Biochemist: A glutamate sits in a loop of our target, a UDP-glucose/GDP-mannose dehydrogenase family protein from Chloroflexota, just where a nanobody is modelled to meet it.

The target sequence is: MEINNIRRGMAVEQAKSLLGSEDLSGKVIGLLGLSFKPNTDDMRDAPSVTIANLLIKSGASVRAYDPIAMDEAANLLPDVKMVKSPYIMAEGCDLLMVITEWNEFRQLDLTRIKEAMNKPVLYDGRNIYDPDKMAEIGFNYRGVGRGYNGR

The starting nanobody is: QVQLVESGGGSVQAGGSLRLSCVASGDISRILVMGWFRQAPGKEREGVAALYRRLRITYYADSVKGRFTVSLDNAKNTVYLQMNSLKPEDTALYYCAARDIPDTDLDDASDFDYWGQGTQVTVSA

In silico complex, binder last:
Amino acid sequence: MEINNIRRGMAVEQAKSLLGSEDLSGKVIGLLGLSFKPNTDDMRDAPSVTIANLLIKSGASVRAYDPIAMDEAANLLPDVKMVKSPYIMAEGCDLLMVITEWNEFRQLDLTRIKEAMNKPVLYDGRNIYDPDKMAEIGFNYRGVGRGYNGR
Amino acid sequence: QVQLVESGGGSVQAGGSLRLSCVASGDISRILVMGWFRQAPGKEREGVAALYRRLRITYYADSVKGRFTVSLDNAKNTVYLQMNSLKPEDTALYYCAARDIPDTDLDDASDFDYWGQGTQVTVSA
């Protein structure tokens, strides 16, 4: 329990670090994934619930896309805007956070995601992307247990 | 405080063309979608065409597909509606609209927070 809360808090601290502020008012953050694991709608102990609530408490507007779990998650996260397309969800976002390692996310057109975002900043909580490739596309990219994007 | 100002309405004969423009001003940094709605006499307001400002994903009502083109100049904060092959049933008051939410449905007027005053398009037989 405490270790899981530390990891969820660390994701929020990484979001604040990437956005350069403790106060996230006026920031729009998109979550890629909501369920505990890919290929399920299981929300039990899902880190997305804790992370989204902490981001909202810090002042952020939070959106989410999950291939399967959005209906289940909506009851747990009434203040999160569920968006049925990851590309539309990304429109105008200041940060994307990968929460669940869905295979669909590995296949996203990341150039198109970058073009949709206000600034191309991505925290990869599941390390599903190659840091060198993300830097090449032009993302400010950070993975779990990794340094800053290309620097 | 977003202001939308339409121009380009007028009267034309069936088969003709018009181009509507809408300039957005004010606090527009958070606007995600811009587009056009219309209301004919005795009818409910309907979505005509819209697009996402960055992704350029477009919506067109079935009745205008192939005839109307929505486009956007972000440097001028201006959305356009090119209307070709106009028909009498296109006669309506055309409204520019904008919103700051990322809903996938672009034709739902209740999702749009910002509206112009409208510009009349009249198409004679």

Structural biologist: That is the target's E91, numbering each chain sequentially, with no antibody scheme. The nanobody's CDR2 lies against it and the nearby helical I88, while CDR3 reaches the target's K81. All structures and binding effects here come from computation, not experiment.

Biochemist: Is binding worse or better with L55A/D103S in the nanobody?

Structural biologist: Far worse, by prediction. L55 in CDR2 nestles among the target's Y87, I88, E91, R112 and A116, and D103 in CDR3 forms a salt bridge with its K81. With both the hydrophobic bulk and the charge removed, no reliable pose emerges. Either loss could be responsible.

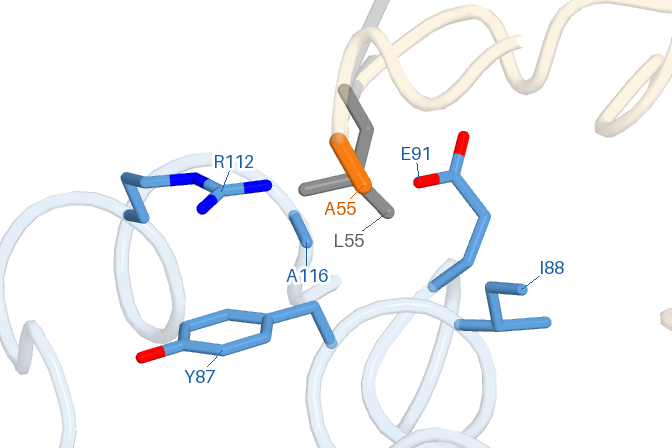
L55A beside target Y87, I88, E91, R112 and A116, with the old side chain gray, the new one orange and target residues blue. Here and below, any dashes link polar atoms that lie close in one sampled model; the text counts only contacts that most of the models share.

Biochemist: Is the interaction likely to be reinforced by L32N/R54I?

Structural biologist: No, likely undermined severely. L32 in CDR1 leans on target E91. R54 in CDR2 makes a backbone hydrogen bond to E91, touches target A116 and hydrogen-bonds to target N118. Isoleucine lacks arginine's polar tip, but the variant cannot be placed with confidence, and this step doesn't separate the mutations.

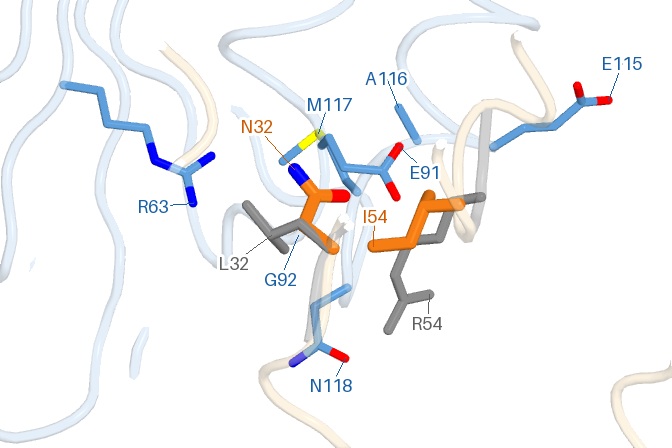
L32N/R54I laid onto the earlier pose, near target R63, E91, A116 and N118.

Biochemist: Is the D100R version a better binder than our working design, still the original?

Structural biologist: No, they're predicted to be on par, so D100 stays. Neither side chain keeps steady contact with the target, which may be why reversing this CDR3 charge matters little.

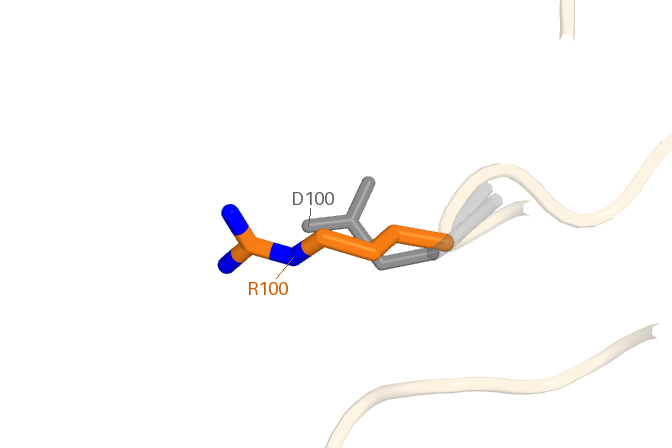
D100R, with no target residue close enough to draw.

Biochemist: So if I introduce Y52M, does binding go down?

Structural biologist: Yes, predicted binding drops. Methionine still meets the target's I88 and E91, but the pose shifts: the binder's L55 loses its packing against both, and its P102 leaves target K81. The rigid aromatic ring may brace the interface better than a flexible chain.

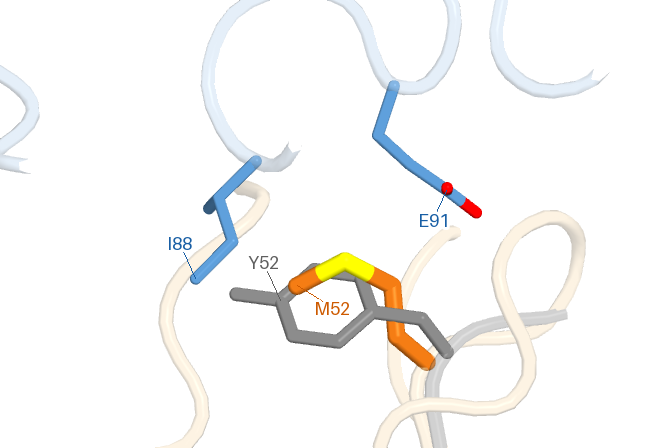
Y52M beside target I88 and E91.

Biochemist: Is I57L harmful or helpful?

Structural biologist: Helpful, the prediction says, and it enters the working design. Both isomers rest against target I88, so the contacts don't explain the gain. Leucine's different branching may simply fit that hydrophobic surface better.

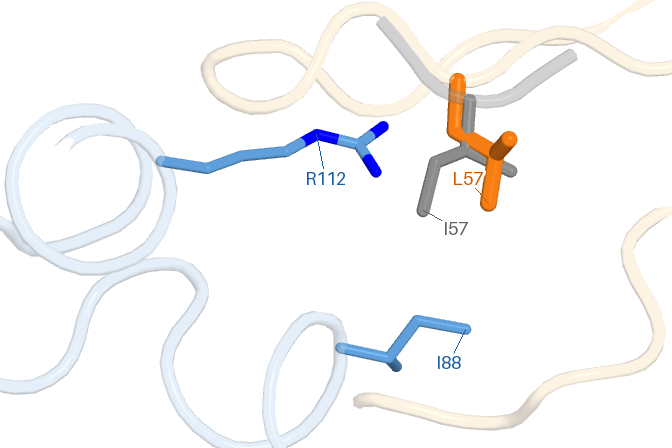
I57L beside target I88 and R112.

Biochemist: Does P102E damage the interface?

Structural biologist: Yes, modelled binding suffers greatly, with no dependable pose. The proline lies against the target's R63, K81 and V83. An acid might seem suited to those basic neighbors, but proline's compact ring probably provides a fit and a loop shape that glutamate cannot.

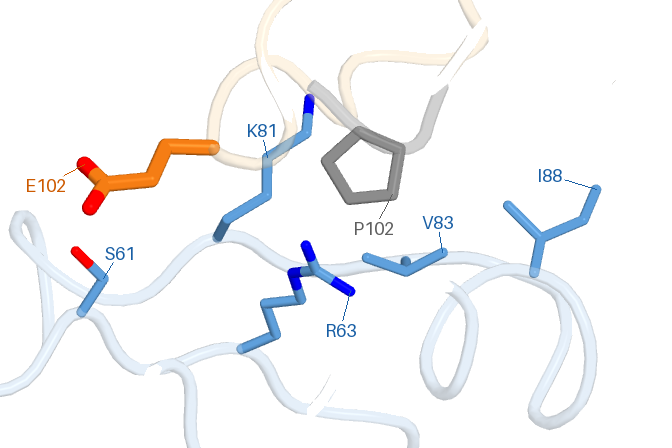
P102E laid onto the earlier pose, near target R63, K81, V83 and I88.

Biochemist: Does L32S/T104D make binding worse or better?

Structural biologist: Better, as computed, and both are carried forward. T104 touches the target's K84 and I88, whereas D104 lies against its V83 and K84 and hydrogen-bonds to the K84 backbone, a natural role for a carboxylate. S32 only grazes target E91, where leucine packs.

Elsewhere, the binder's R54 gains a salt bridge to E91, P102 gains packing on E91, and D103 settles against target K81. In exchange, Y52 loses contact with E91, L57 with I88, and P102 with K81. Neither mutation can take the credit alone.

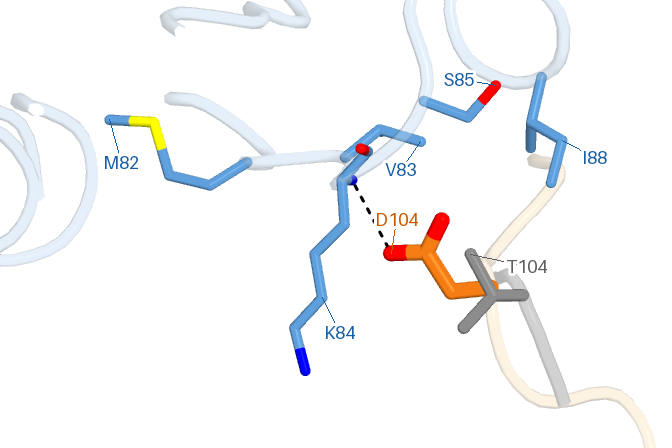
T104D beside target V83, K84, S85 and I88.

Biochemist: Is D103L likely to reinforce the interaction?

Structural biologist: No, it is expected to undermine it. Aspartate both rests on target K81 and pairs with its charge, while leucine merely brushes target I88. That suggests this spot favors an acid over a hydrophobic group of similar size.

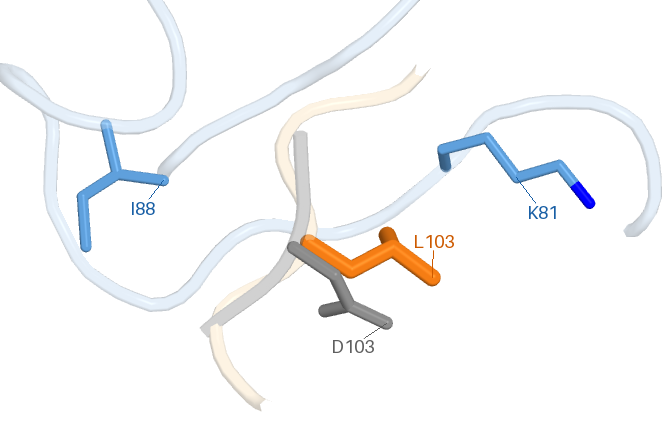
D103L beside target K81 and I88.

Biochemist: Would R30Y/D103Y make a better binder than the working design?

Structural biologist: No, a far poorer one, by prediction. R30 in CDR1 hydrogen-bonds to the backbone of target G26, which tyrosine scarcely reaches. Y103 gives up the salt bridge and only skims the target's K81 and I88. Both lost polar links may contribute.

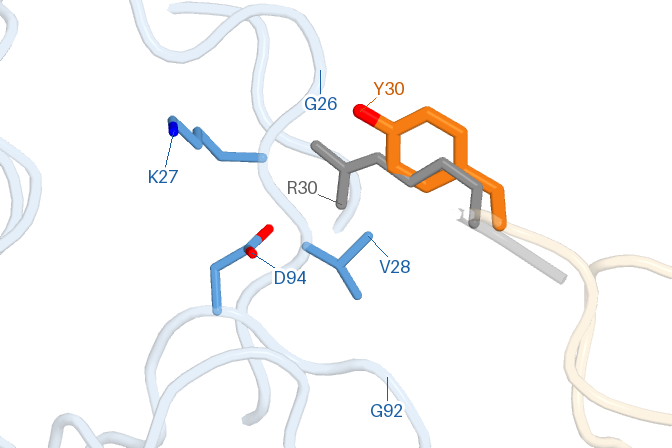
R30Y beside target G26, V28, G92 and D94.

Biochemist: If I put in R54I/I101D, does binding go down?

Structural biologist: Yes, it drops sharply in the model, leaving no convincing pose. Isoleucine cannot reproduce R54's salt bridge to target E91. I101 has only glancing contact with the target's R63 and K81, so I suspect the arginine more, though the pair doesn't prove it.

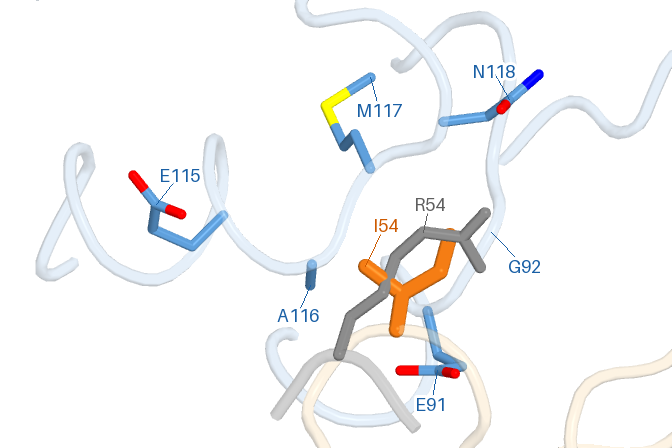
R54I beside target E91, G92, A116 and N118.

Biochemist: Is R99A/D100R harmful or helpful?

Structural biologist: Apparently helpful, going by the prediction, and both join the working design. The contacts don't say why: position 99 has no lasting target contact, and position 100 just grazes target R63, before and after. An effect on CDR3 shape is possible. D100R alone is about neutral in the starting design, but the background now differs, so we can't simply credit R99A.

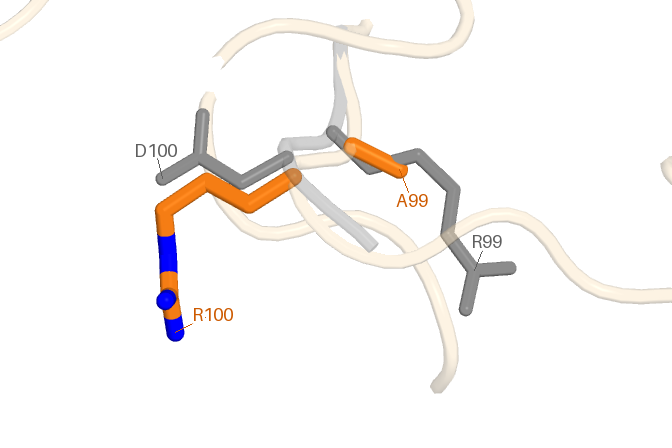
R99A/D100R, with no target residue near enough to show.

Biochemist: Can you tell me whether S32N/R54D damages the interface?

Structural biologist: Yes, predicted binding suffers badly, and the complex has no trustworthy arrangement. R54 now pairs with target E91 and hydrogen-bonds to target N118. Aspartate is much shorter and would probably repel E91. Enlarging the lightly engaged S32 may also cost something.

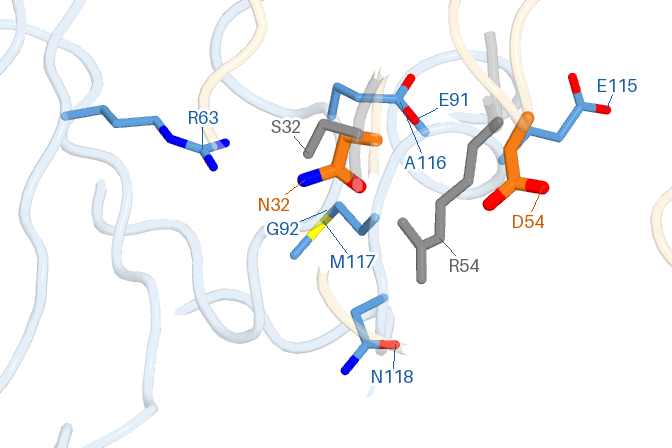
S32N/R54D laid onto the earlier pose, near target R63, E91, G92 and N118.

Biochemist: And with S32G, is binding worse or better?

Structural biologist: Far worse, as modelled. Serine lightly touches the target's R63, E91 and G92. Glycine keeps only the touch on E91, while the binder's I101 gains packing against R63. Such small changes hardly explain so large a loss; glycine may make CDR1 too flexible.

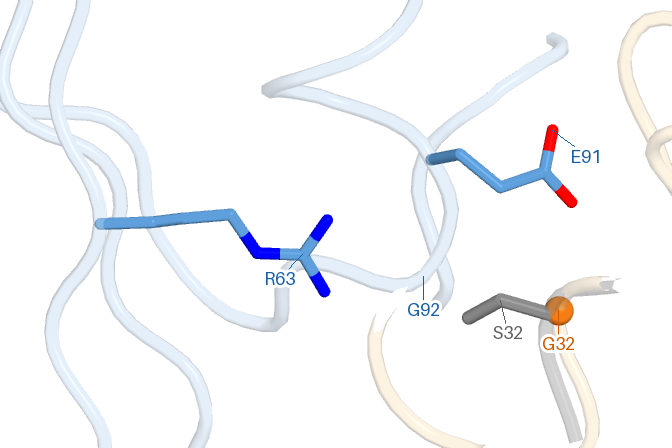
S32G beside target R63, E91 and G92.

Biochemist: Is the interaction likely to be strengthened by R54Y?

Structural biologist: No, it is predicted to be greatly weakened. Tyrosine retains the backbone hydrogen bond to target E91 and still lies against E91, G92 and A116. It loses the salt bridge and the contacts with target N118, including the hydrogen bond. This single mutation suggests that bulk cannot replace arginine's charged, hydrogen-bonding tip.

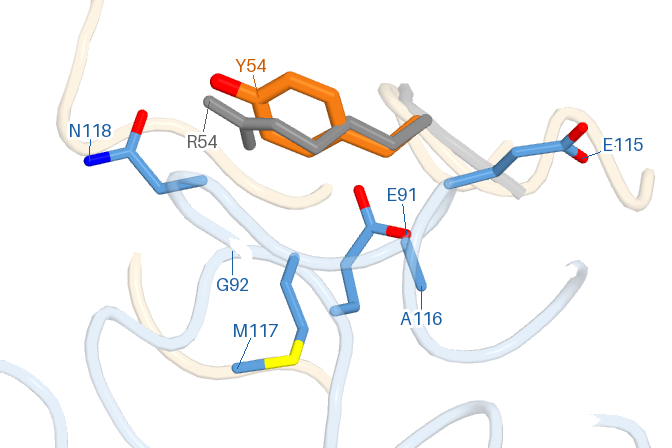
R54Y beside target E91, G92, A116 and N118.

Biochemist: Is the R54E/D103Y version a better binder than the working design?

Structural biologist: No, it's computed to be much poorer, without a credible pose. Glutamate would put a like charge beside target E91, and tyrosine cannot form the salt bridge to target K81. Other single mutations at each position also fare worse, so both plausibly contribute.

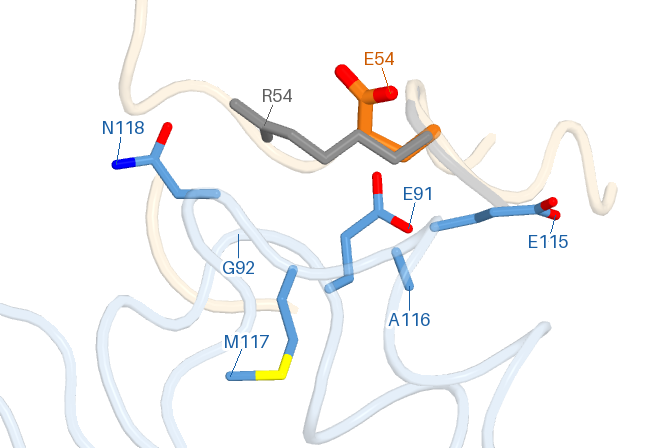
R54E beside target E91, G92, A116 and N118.

Biochemist: Which design comes out best overall?

Structural biologist: The one carrying L32S/I57L/R99A/D100R/T104D. It is predicted to bind far better than the start, with a confidently modelled interface.

Its sequence is: QVQLVESGGGSVQAGGSLRLSCVASGDISRISVMGWFRQAPGKEREGVAALYRRLRLTYYADSVKGRFTVSLDNAKNTVYLQMNSLKPEDTALYYCAAARIPDDDLDDASDFDYWGQGTQVTVSA

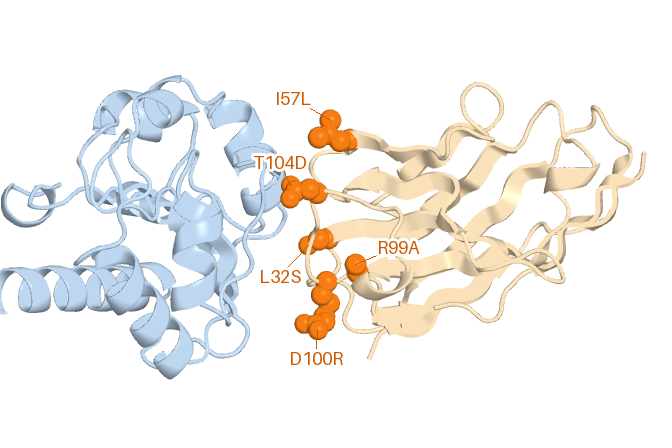
The whole final complex, with the target pale blue, the binder pale orange and side chains that differ from the start as orange spheres.

Biochemist: So what does this target want from a binder?

Structural biologist: The predictions favor matched charges around a hydrophobic patch. In CDR2, they favor arginine at 54 to engage the target's E91 and N118, tyrosine at 52 against its I88 and E91, and leucine at 55 over its Y87, I88, R112 and A116, although L55 is never changed alone. Leucine is preferred to isoleucine at 57.

In CDR3, they favor proline at 102 against target R63 and E91, and aspartate at 103 for target K81. In the final model, D104 hydrogen-bonds to the backbone of target K84 and S85, and CDR1's R30 forms a salt bridge with target D94. The gains from L32S/T104D and R99A/D100R are supported only as pairs.

They argue against replacing R54, trading D103's charge for bulk, or putting glutamate at 102, methionine at 52 or glycine at 32.